Interviewer: What is the target?

Designer: Translation initiation factor IF-2 from Cyanobacteriota, possibly just one domain of it. The protein helps the ribosome begin translation.

Interviewer: And the site?

Designer: It spans several helices and the target's N-terminal loop, facing an 89-residue, three-helix minibinder. The structures and outcomes here all come from computation, not from an assay.

Interviewer: The target sequence is: MGFANLSIAEVAADYDTSVTEVFQICDRLGIPYKNPQTRLALEDAKAIISEIMAHRPDSGTNHQEDLFSENQNSAS

The starting binder is: PSAEERRRDAFIMIGIVYNEARRELRKRGINPDLGYDALIEMMKRILKEEGESSPSYPEALKMLAKLEKKFKKKKRKLAKKLEKERKAQ

This is the structural model for those sequences.
């Protein structure tokens, strides 16, 4: 039992992408899944999200960007 | 990994932890948009339990500390807003 029970469907919803795209990313990264409810370890979820963000740099989580809006930690 | 890569990794990790903490609070009947203290405590638990083995854990802790300070500011602003609304009505 752990708190890192993020499912593929939850990743897709949180990062505004499709479950199908997340499945494709899992295939590319070698991350096993059965269905959209497959739960992901933190490291697997991290790898998937990194791939999503690499293709859409401004698509991150809106809540996360809002949380850090006072910090402009982007390098020029 | 470079410092930039560790910061990027930590940023993603904090986002995951944040979303999980919000889901857990909602399961417990706590509004995560109003329960900033509970949200921070839940994020600390999740980050320690799931992320402590990550090489990016120290950087994630720094980001969580910054987030906690930001939530304290938001909590103070909310309290002032509610007091103004109470006086106006």
């Amino acid at each position: 039992m752990g708190f890192a029970n993020l499912s593929i469907a939850e990743v897709a919803a949180d990062y505004d992408t499709s479950v199908t795209e997340v499945f494709q990313i899992c295939d590319r990264l070698g991350i096993p899944y059965k269905n959209p409810q497959t739960r992901l370890a933190l490291e697997d979820a991290k790898a998937i999200i990194s791939e999503i963000m690499a293709h859409r740099p401004d698509s991150g989580t809106n809540h996360q960007e809002d949380l850090f809006s006072e910090n402009q930690n982007s390098a020029s | 990994p470079s410092a930039e890569e560790r910061r990027r990794d930590a940023f993603i990790m904090i986002g995951i932890v944040y979303n999980e903490a919000r889901r857990e609070l909602r399961k417990r009947g706590i509004n995560p948009d109003l329960g900033y203290d509970a949200l921070i405590e839940m994020m600390k638990r999740i980050l320690k339990e799931e992320g402590e083995s990550s090489p990016s854990y120290p950087e994630a802790l720094k980001m969580l500390a910054k987030l906690e300070k930001k939530f304290k500011k938001k909590k103070r602003k909310l309290a002032k807003k509610l007091e103004k609304e109470r006086k106006a009505q």

The first design changes the binder's isoleucine 16 to lysine, asparagine 19 to valine and arginine 22 to aspartate. What do the originals touch?

Designer: On the target, Ile16 nestles among Leu6, Leu42, Ala45, Lys46 and Ile49, Asn19 hydrogen-bonds to Asp14, and Arg22 grazes His63. Predicted binding is far weaker, with no reliable placement of the binder. Burying a charge at 16 is a plausible cause, though nothing isolates it.

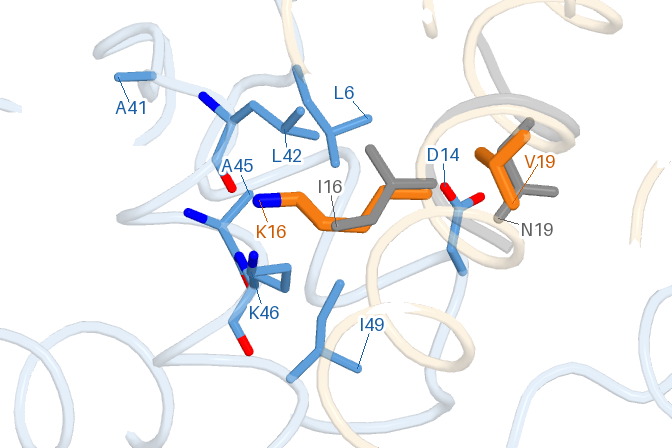
Isoleucine 16 to lysine and asparagine 19 to valine, overlaid on the earlier pose near target Leu6, Asp14 and Ile49, with old side chains gray, new ones orange and target residues blue. Throughout, dashed lines are the polar contacts of just the one model drawn; the text goes by what most predictions agree on, which may be fewer bonds.

Interviewer: What about isoleucine 12 to histidine, glutamate 24 to methionine and serine 54 to tyrosine?

Designer: Ile12 lies against the target's Lys46, Ile49, Ser50 and Met53, Glu24 against its Phe3, and Ser54 hydrogen-bonds to its Lys46. The modelled interface deteriorates sharply, leaving the arrangement uncertain. A polar ring may fit poorly at 12, but any of the three could be responsible.

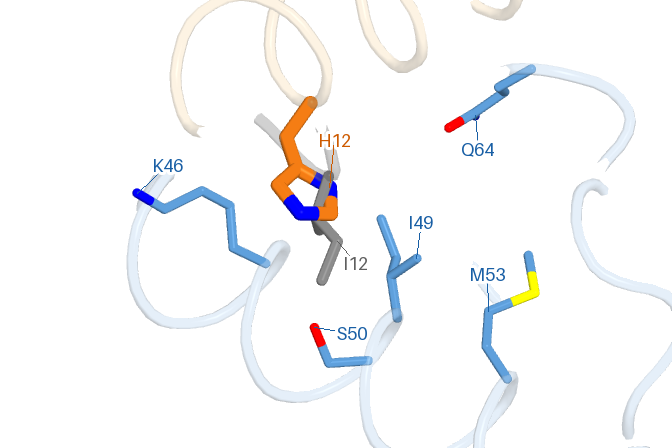
Isoleucine 12 to histidine, with target Lys46, Ile49, Ser50 and Met53.

Interviewer: And glycine 35 to serine, glutamate 49 to lysine and glutamate 50 to tyrosine?

Designer: Gly35 has no lasting contact, Glu49 skims the target's Met1 and Phe3, and Glu50 rests on its Ala4. The score is essentially unchanged. Tyr50 reaches both Phe3 and Ala4, and binder Ile16 adds Phe3, while Ser35 and Lys49 hold nothing steadily. Extra contact need not mean a gain, and the starting binder remains the working design.

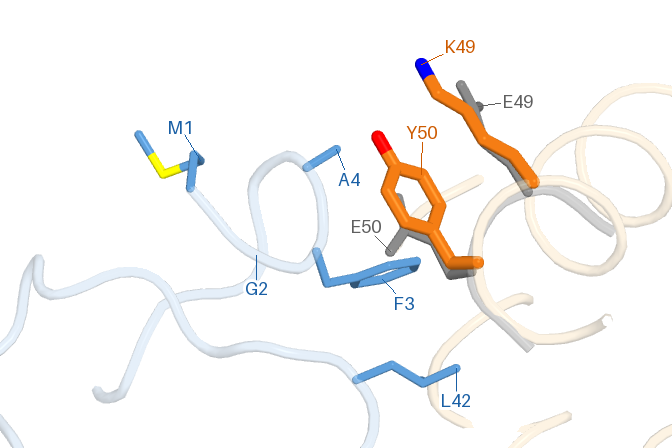
Glutamate 50 to tyrosine and glutamate 49 to lysine, with target Met1, Phe3 and Ala4.

Interviewer: How about arginine 23 to aspartate, glutamate 24 to phenylalanine and phenylalanine 71 to methionine?

Designer: Arg23 forms salt bridges with the target's Glu10 and Asp14, Glu24 meets its Phe3, and Phe71 its Leu67. This design is inferior by the score, and its docking is unresolved. Aspartate facing two acids probably turns attraction into repulsion, although the other substitutions may contribute.

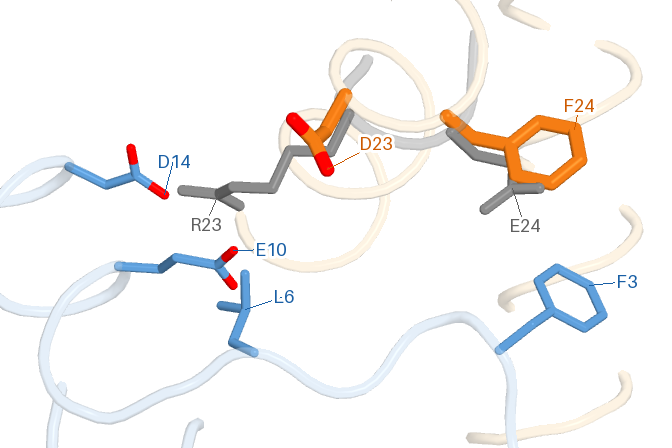
Arginine 23 to aspartate and glutamate 24 to phenylalanine, with target Phe3, Glu10 and Asp14.

Interviewer: What does isoleucine 12 to glutamate do alone?

Designer: It replaces the side chain lying along target Lys46, Ile49, Ser50 and Met53. That is expected to hurt badly, and no dependable complex emerges. Despite the nearby lysine, this spot seems to need nonpolar packing, and a carboxylate is costly to strip of water.

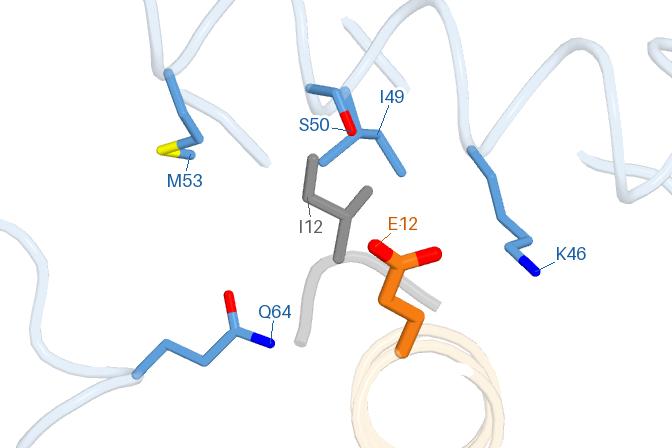
Isoleucine 12 to glutamate, with target Lys46, Ile49, Ser50 and Met53.

Interviewer: And glutamate 20 to leucine?

Designer: Glu20 touches the target's Leu6 and hydrogen-bonds to its backbone, while sitting near the acidic Glu10. Predicted binding is much stronger. Leu20 settles against target Asn5 and Leu6. Removing the charge repulsion and supplying a nonpolar surface likely outweigh the lost hydrogen bond. This becomes the working design.

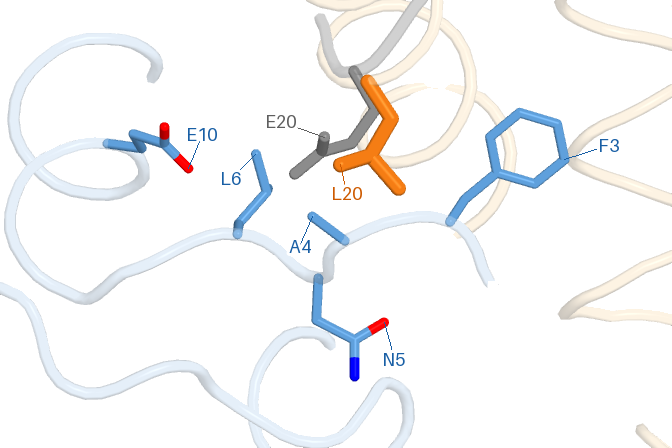
Glutamate 20 to leucine, with target Asn5, Leu6 and Glu10.

Interviewer: On that background, what of isoleucine 12 to glutamate, arginine 23 to lysine and glutamate 50 to leucine?

Designer: Ile12 and Arg23 hold their original partners, and Glu50 now touches target Phe3 and hydrogen-bonds to its backbone. The result is far inferior by the score, with no trustworthy binding mode. Glu12 was damaging alone and could account for it, so we learn little about the other two.

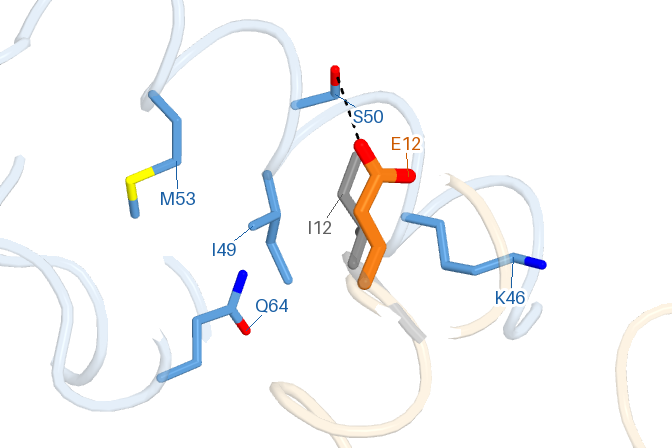
Isoleucine 12 to glutamate, with target Lys46, Ile49 and Met53.

Interviewer: What happens with isoleucine 16 to alanine?

Designer: Ile16 occupies the hollow between target Leu6, Leu42, Ala45, Lys46 and Ile49. The modelled interface deteriorates. Ala16 only brushes Leu6, Tyr15, Leu42 and Ile49, though binder Glu50 picks up Leu42. A methyl group is presumably too small to fill the space.

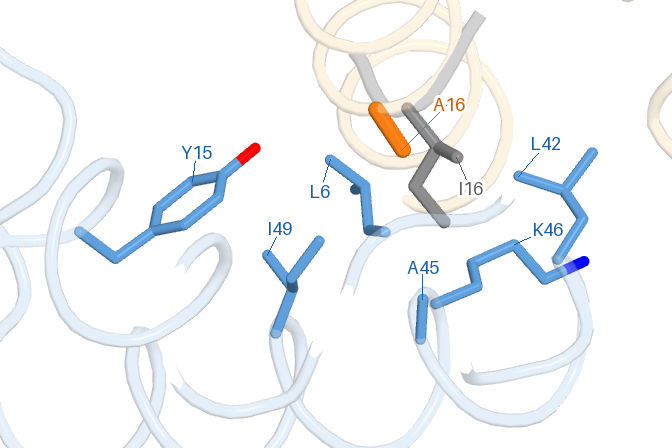
Isoleucine 16 to alanine, with target Leu6, Tyr15, Leu42 and Ile49.

Interviewer: And lysine 27 to arginine, isoleucine 46 to phenylalanine and glutamate 50 to leucine?

Designer: Lys27 has no stable partner, while Ile46 and Glu50 both engage target Phe3, the glutamate through a backbone hydrogen bond too. Together the substitutions are expected to help, and all enter the working design. Phe46 and Leu50 lie against target Ala4, while Arg27 stays free. Binder Met13 loses target Leu42 and Lys46, and binder Glu49 loses Phe3. Nonpolar cover for Ala4 may explain the gain, but the credit can't be divided.

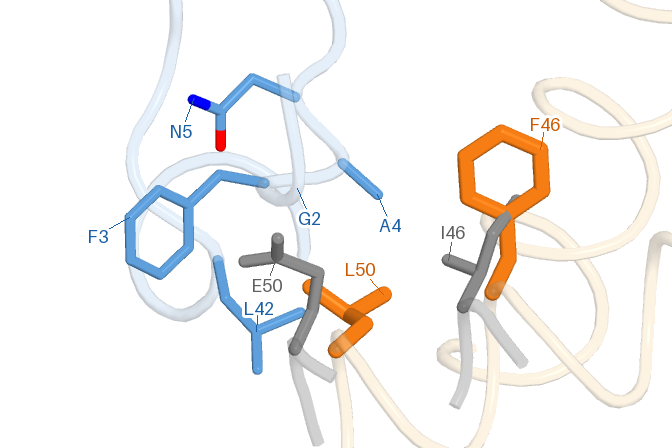
Glutamate 50 to leucine and isoleucine 46 to phenylalanine, with target Phe3 and Ala4.

Interviewer: How does phenylalanine 11 to tyrosine fare?

Designer: Phe11 leans on the target's Gln64 and Phe68. Predicted binding hardly moves. Tyr11 keeps Phe68 and trades Gln64 for Met53, while binder Arg45 and Phe46 reach target Met1. Either aromatic ring apparently serves, and phenylalanine stays.

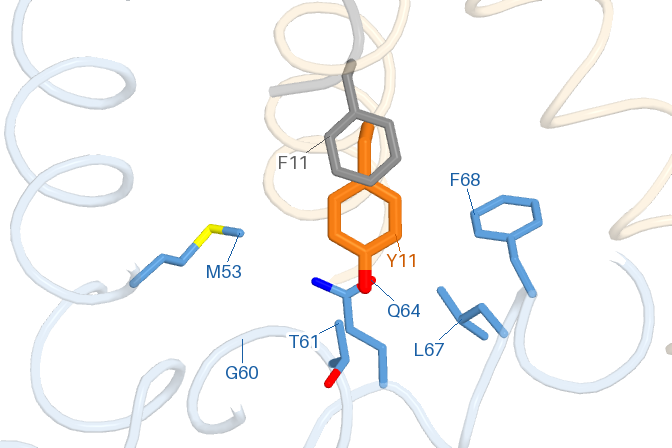
Phenylalanine 11 to tyrosine, with target Met53, Gln64 and Phe68.

Interviewer: Take arginine 8 to tyrosine, leucine 20 to glutamate and leucine 50 to tyrosine.

Designer: Arg8 just reaches target Ser50, Leu20 covers its Ala4, Asn5 and Leu6, and Leu50 meets its Ala4. The modelled interface deteriorates greatly, and the binder shifts. Tyr8 hydrogen-bonds to Ser50 and Tyr50 to the backbone of Phe3 and Ala4, but binder Asn19 loses its bond to Asp14, and other packing goes too. Glu20, back beside target Glu10, is the likeliest cause, since it reverses an isolated gain.

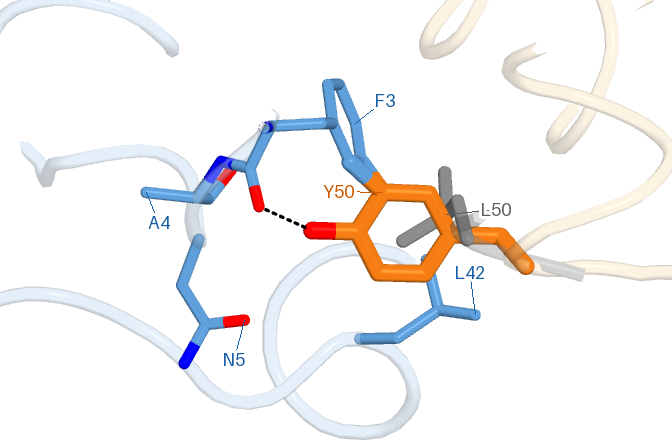
Leucine 50 to tyrosine, with target Phe3, Ala4 and Asn5.

Interviewer: What about isoleucine 16 to threonine?

Designer: Here Ile16 contacts target Leu6, Ala45, Lys46 and Ile49. Predicted binding is much weaker, and the binder's position becomes doubtful. Threonine keeps the branched shape but is smaller and polar. Taken with alanine, that suggests the hollow needs hydrophobic bulk.

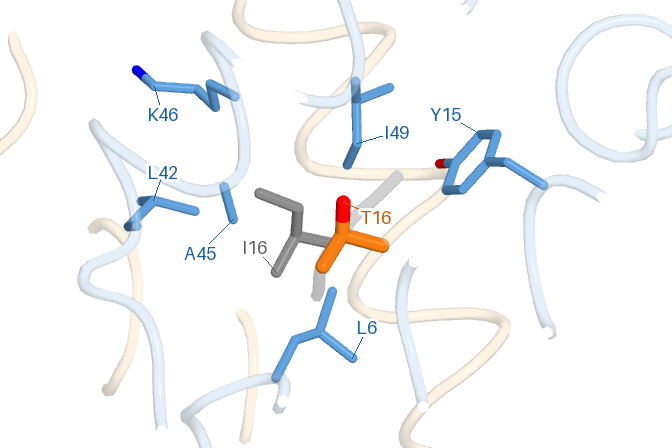
Isoleucine 16 to threonine, with target Leu6, Ala45, Lys46 and Ile49.

Interviewer: And aspartate 9 to isoleucine, tyrosine 36 to histidine and leucine 50 to lysine?

Designer: Asp9 makes a salt bridge with target Lys46, Tyr36 has no persistent contact, and Leu50 sits on target Ala4. The combination is expected to hurt severely, and yields no convincing complex. Losing the salt bridge or putting a positive charge by Ala4 could each matter, but they can't be separated.

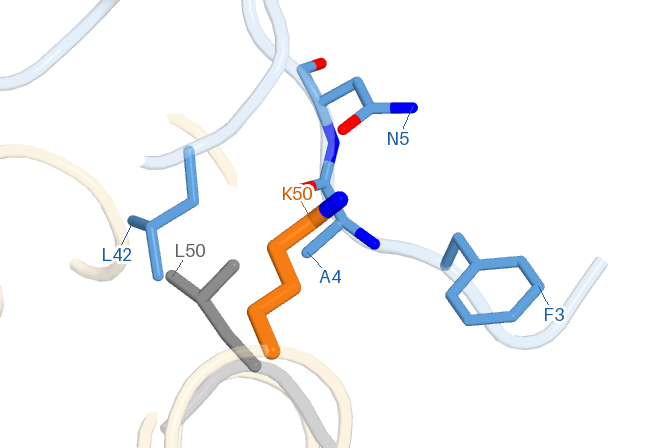
Leucine 50 to lysine, overlaid on the earlier pose, with target Phe3, Ala4 and Leu42.

Interviewer: What of glycine 15 to methionine, leucine 20 to arginine and leucine 67 to arginine?

Designer: Gly15 and Leu67 lightly touch the target's Tyr15 and Phe68 respectively, and Leu20 spans its Ala4, Asn5 and Leu6. By the score, this design is markedly inferior. In a shifted pose, Met15 meets target Tyr15, Met53 and Gln64, Arg20 moves to Phe3, and Arg67 meets Leu67 and Phe68. Binder Asn19 swaps Asp14 for Tyr15 and Gln64, and Arg23 stops packing against Glu10. Added bulk at 15 may displace the helix, while position 20 again loses its nonpolar side chain.

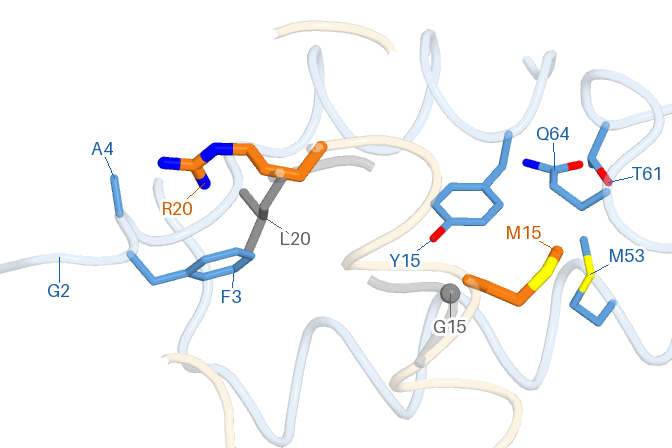
Glycine 15 to methionine and leucine 20 to arginine, with target Phe3, Tyr15, Met53 and Gln64.

Interviewer: How about arginine 8 to tyrosine, glutamate 49 to lysine and serine 54 to glutamine?

Designer: Arg8 has only glancing contact with target Ser50, and the other two have no steady partners. The modelled interface improves, making this the working design. Tyr8 hydrogen-bonds to target Ser50, Lys49 rests on Ala4, and Gln54 touches Leu42 and hydrogen-bonds to Lys46. Binder Glu24 and Phe46 gain target Met1, Met13 regains Lys46, and Ile12 loses Ser50. Several modest contacts at the rim may add up, with none isolated.

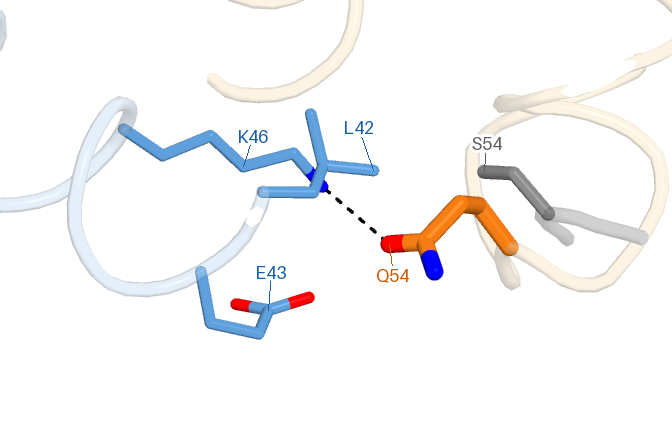
Serine 54 to glutamine, with target Leu42, Glu43 and Lys46.

Interviewer: And glutamine 54 to leucine?

Designer: That removes the amide bonded to target Lys46 and lying beside Leu42. The score stays about level, so glutamine is kept. Leu54 makes only faint contact with Leu42, Glu43 and Lys46, which suggests the hydrogen bond is dispensable.

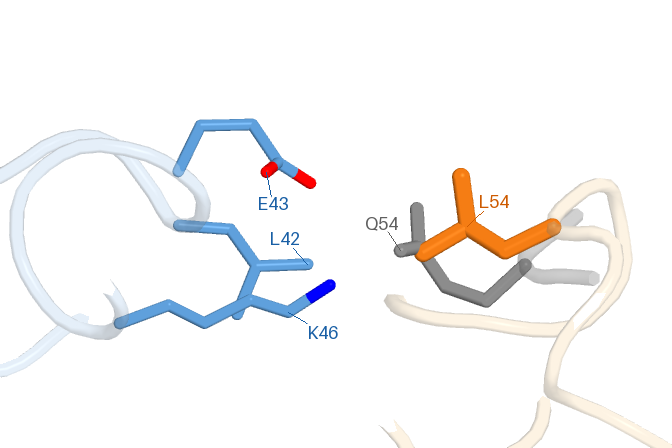
Glutamine 54 to leucine, with target Leu42, Glu43 and Lys46.

Interviewer: Which design is best overall?

Designer: The one carrying Tyr8, Leu20, Arg27, Phe46, Lys49, Leu50 and Gln54. Its interface is modelled with confidence, and predicted binding is far stronger than at the start.

Its sequence is: PSAEERRYDAFIMIGIVYNLARRELRRRGINPDLGYDALIEMMKRFLKKLGESQPSYPEALKMLAKLEKKFKKKKRKLAKKLEKERKAQ

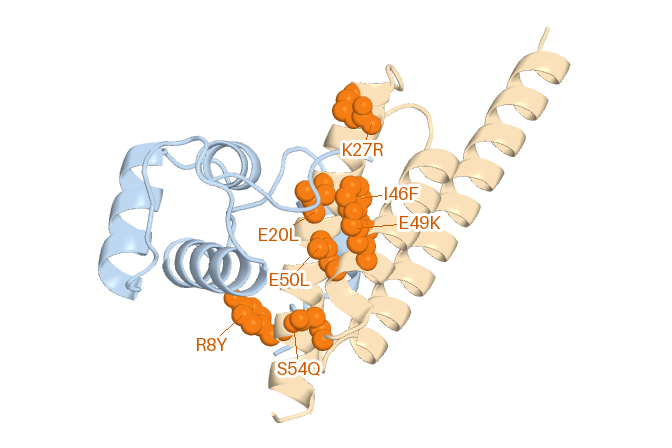
The whole final complex, with the target pale blue, the binder pale orange and side chains that differ from the start as orange spheres.

Interviewer: So what does this target want from a binder?

Designer: The predictions favor a hydrophobic face on the first helix: isoleucine at 12 against target Lys46 and Ile49, isoleucine at 16 between target Leu6, Leu42 and Ile49, and leucine at 20 against the target's N-terminal loop. Single substitutions support all three. Binder position 11 accepts phenylalanine or tyrosine beside target Phe68, and 54 tolerates glutamine or leucine.

On less direct evidence, they favor binder Asp9 facing target Lys46, Asn19 facing Asp14, and Arg23 facing Glu10 and Asp14, with nonpolar residues at 46 and 50 over target Ala4. They argue against a negative charge at 12, a small or polar residue at 16 and an acid near target Glu10. More tentatively, they disfavor bulk at 15 and arginine at 20.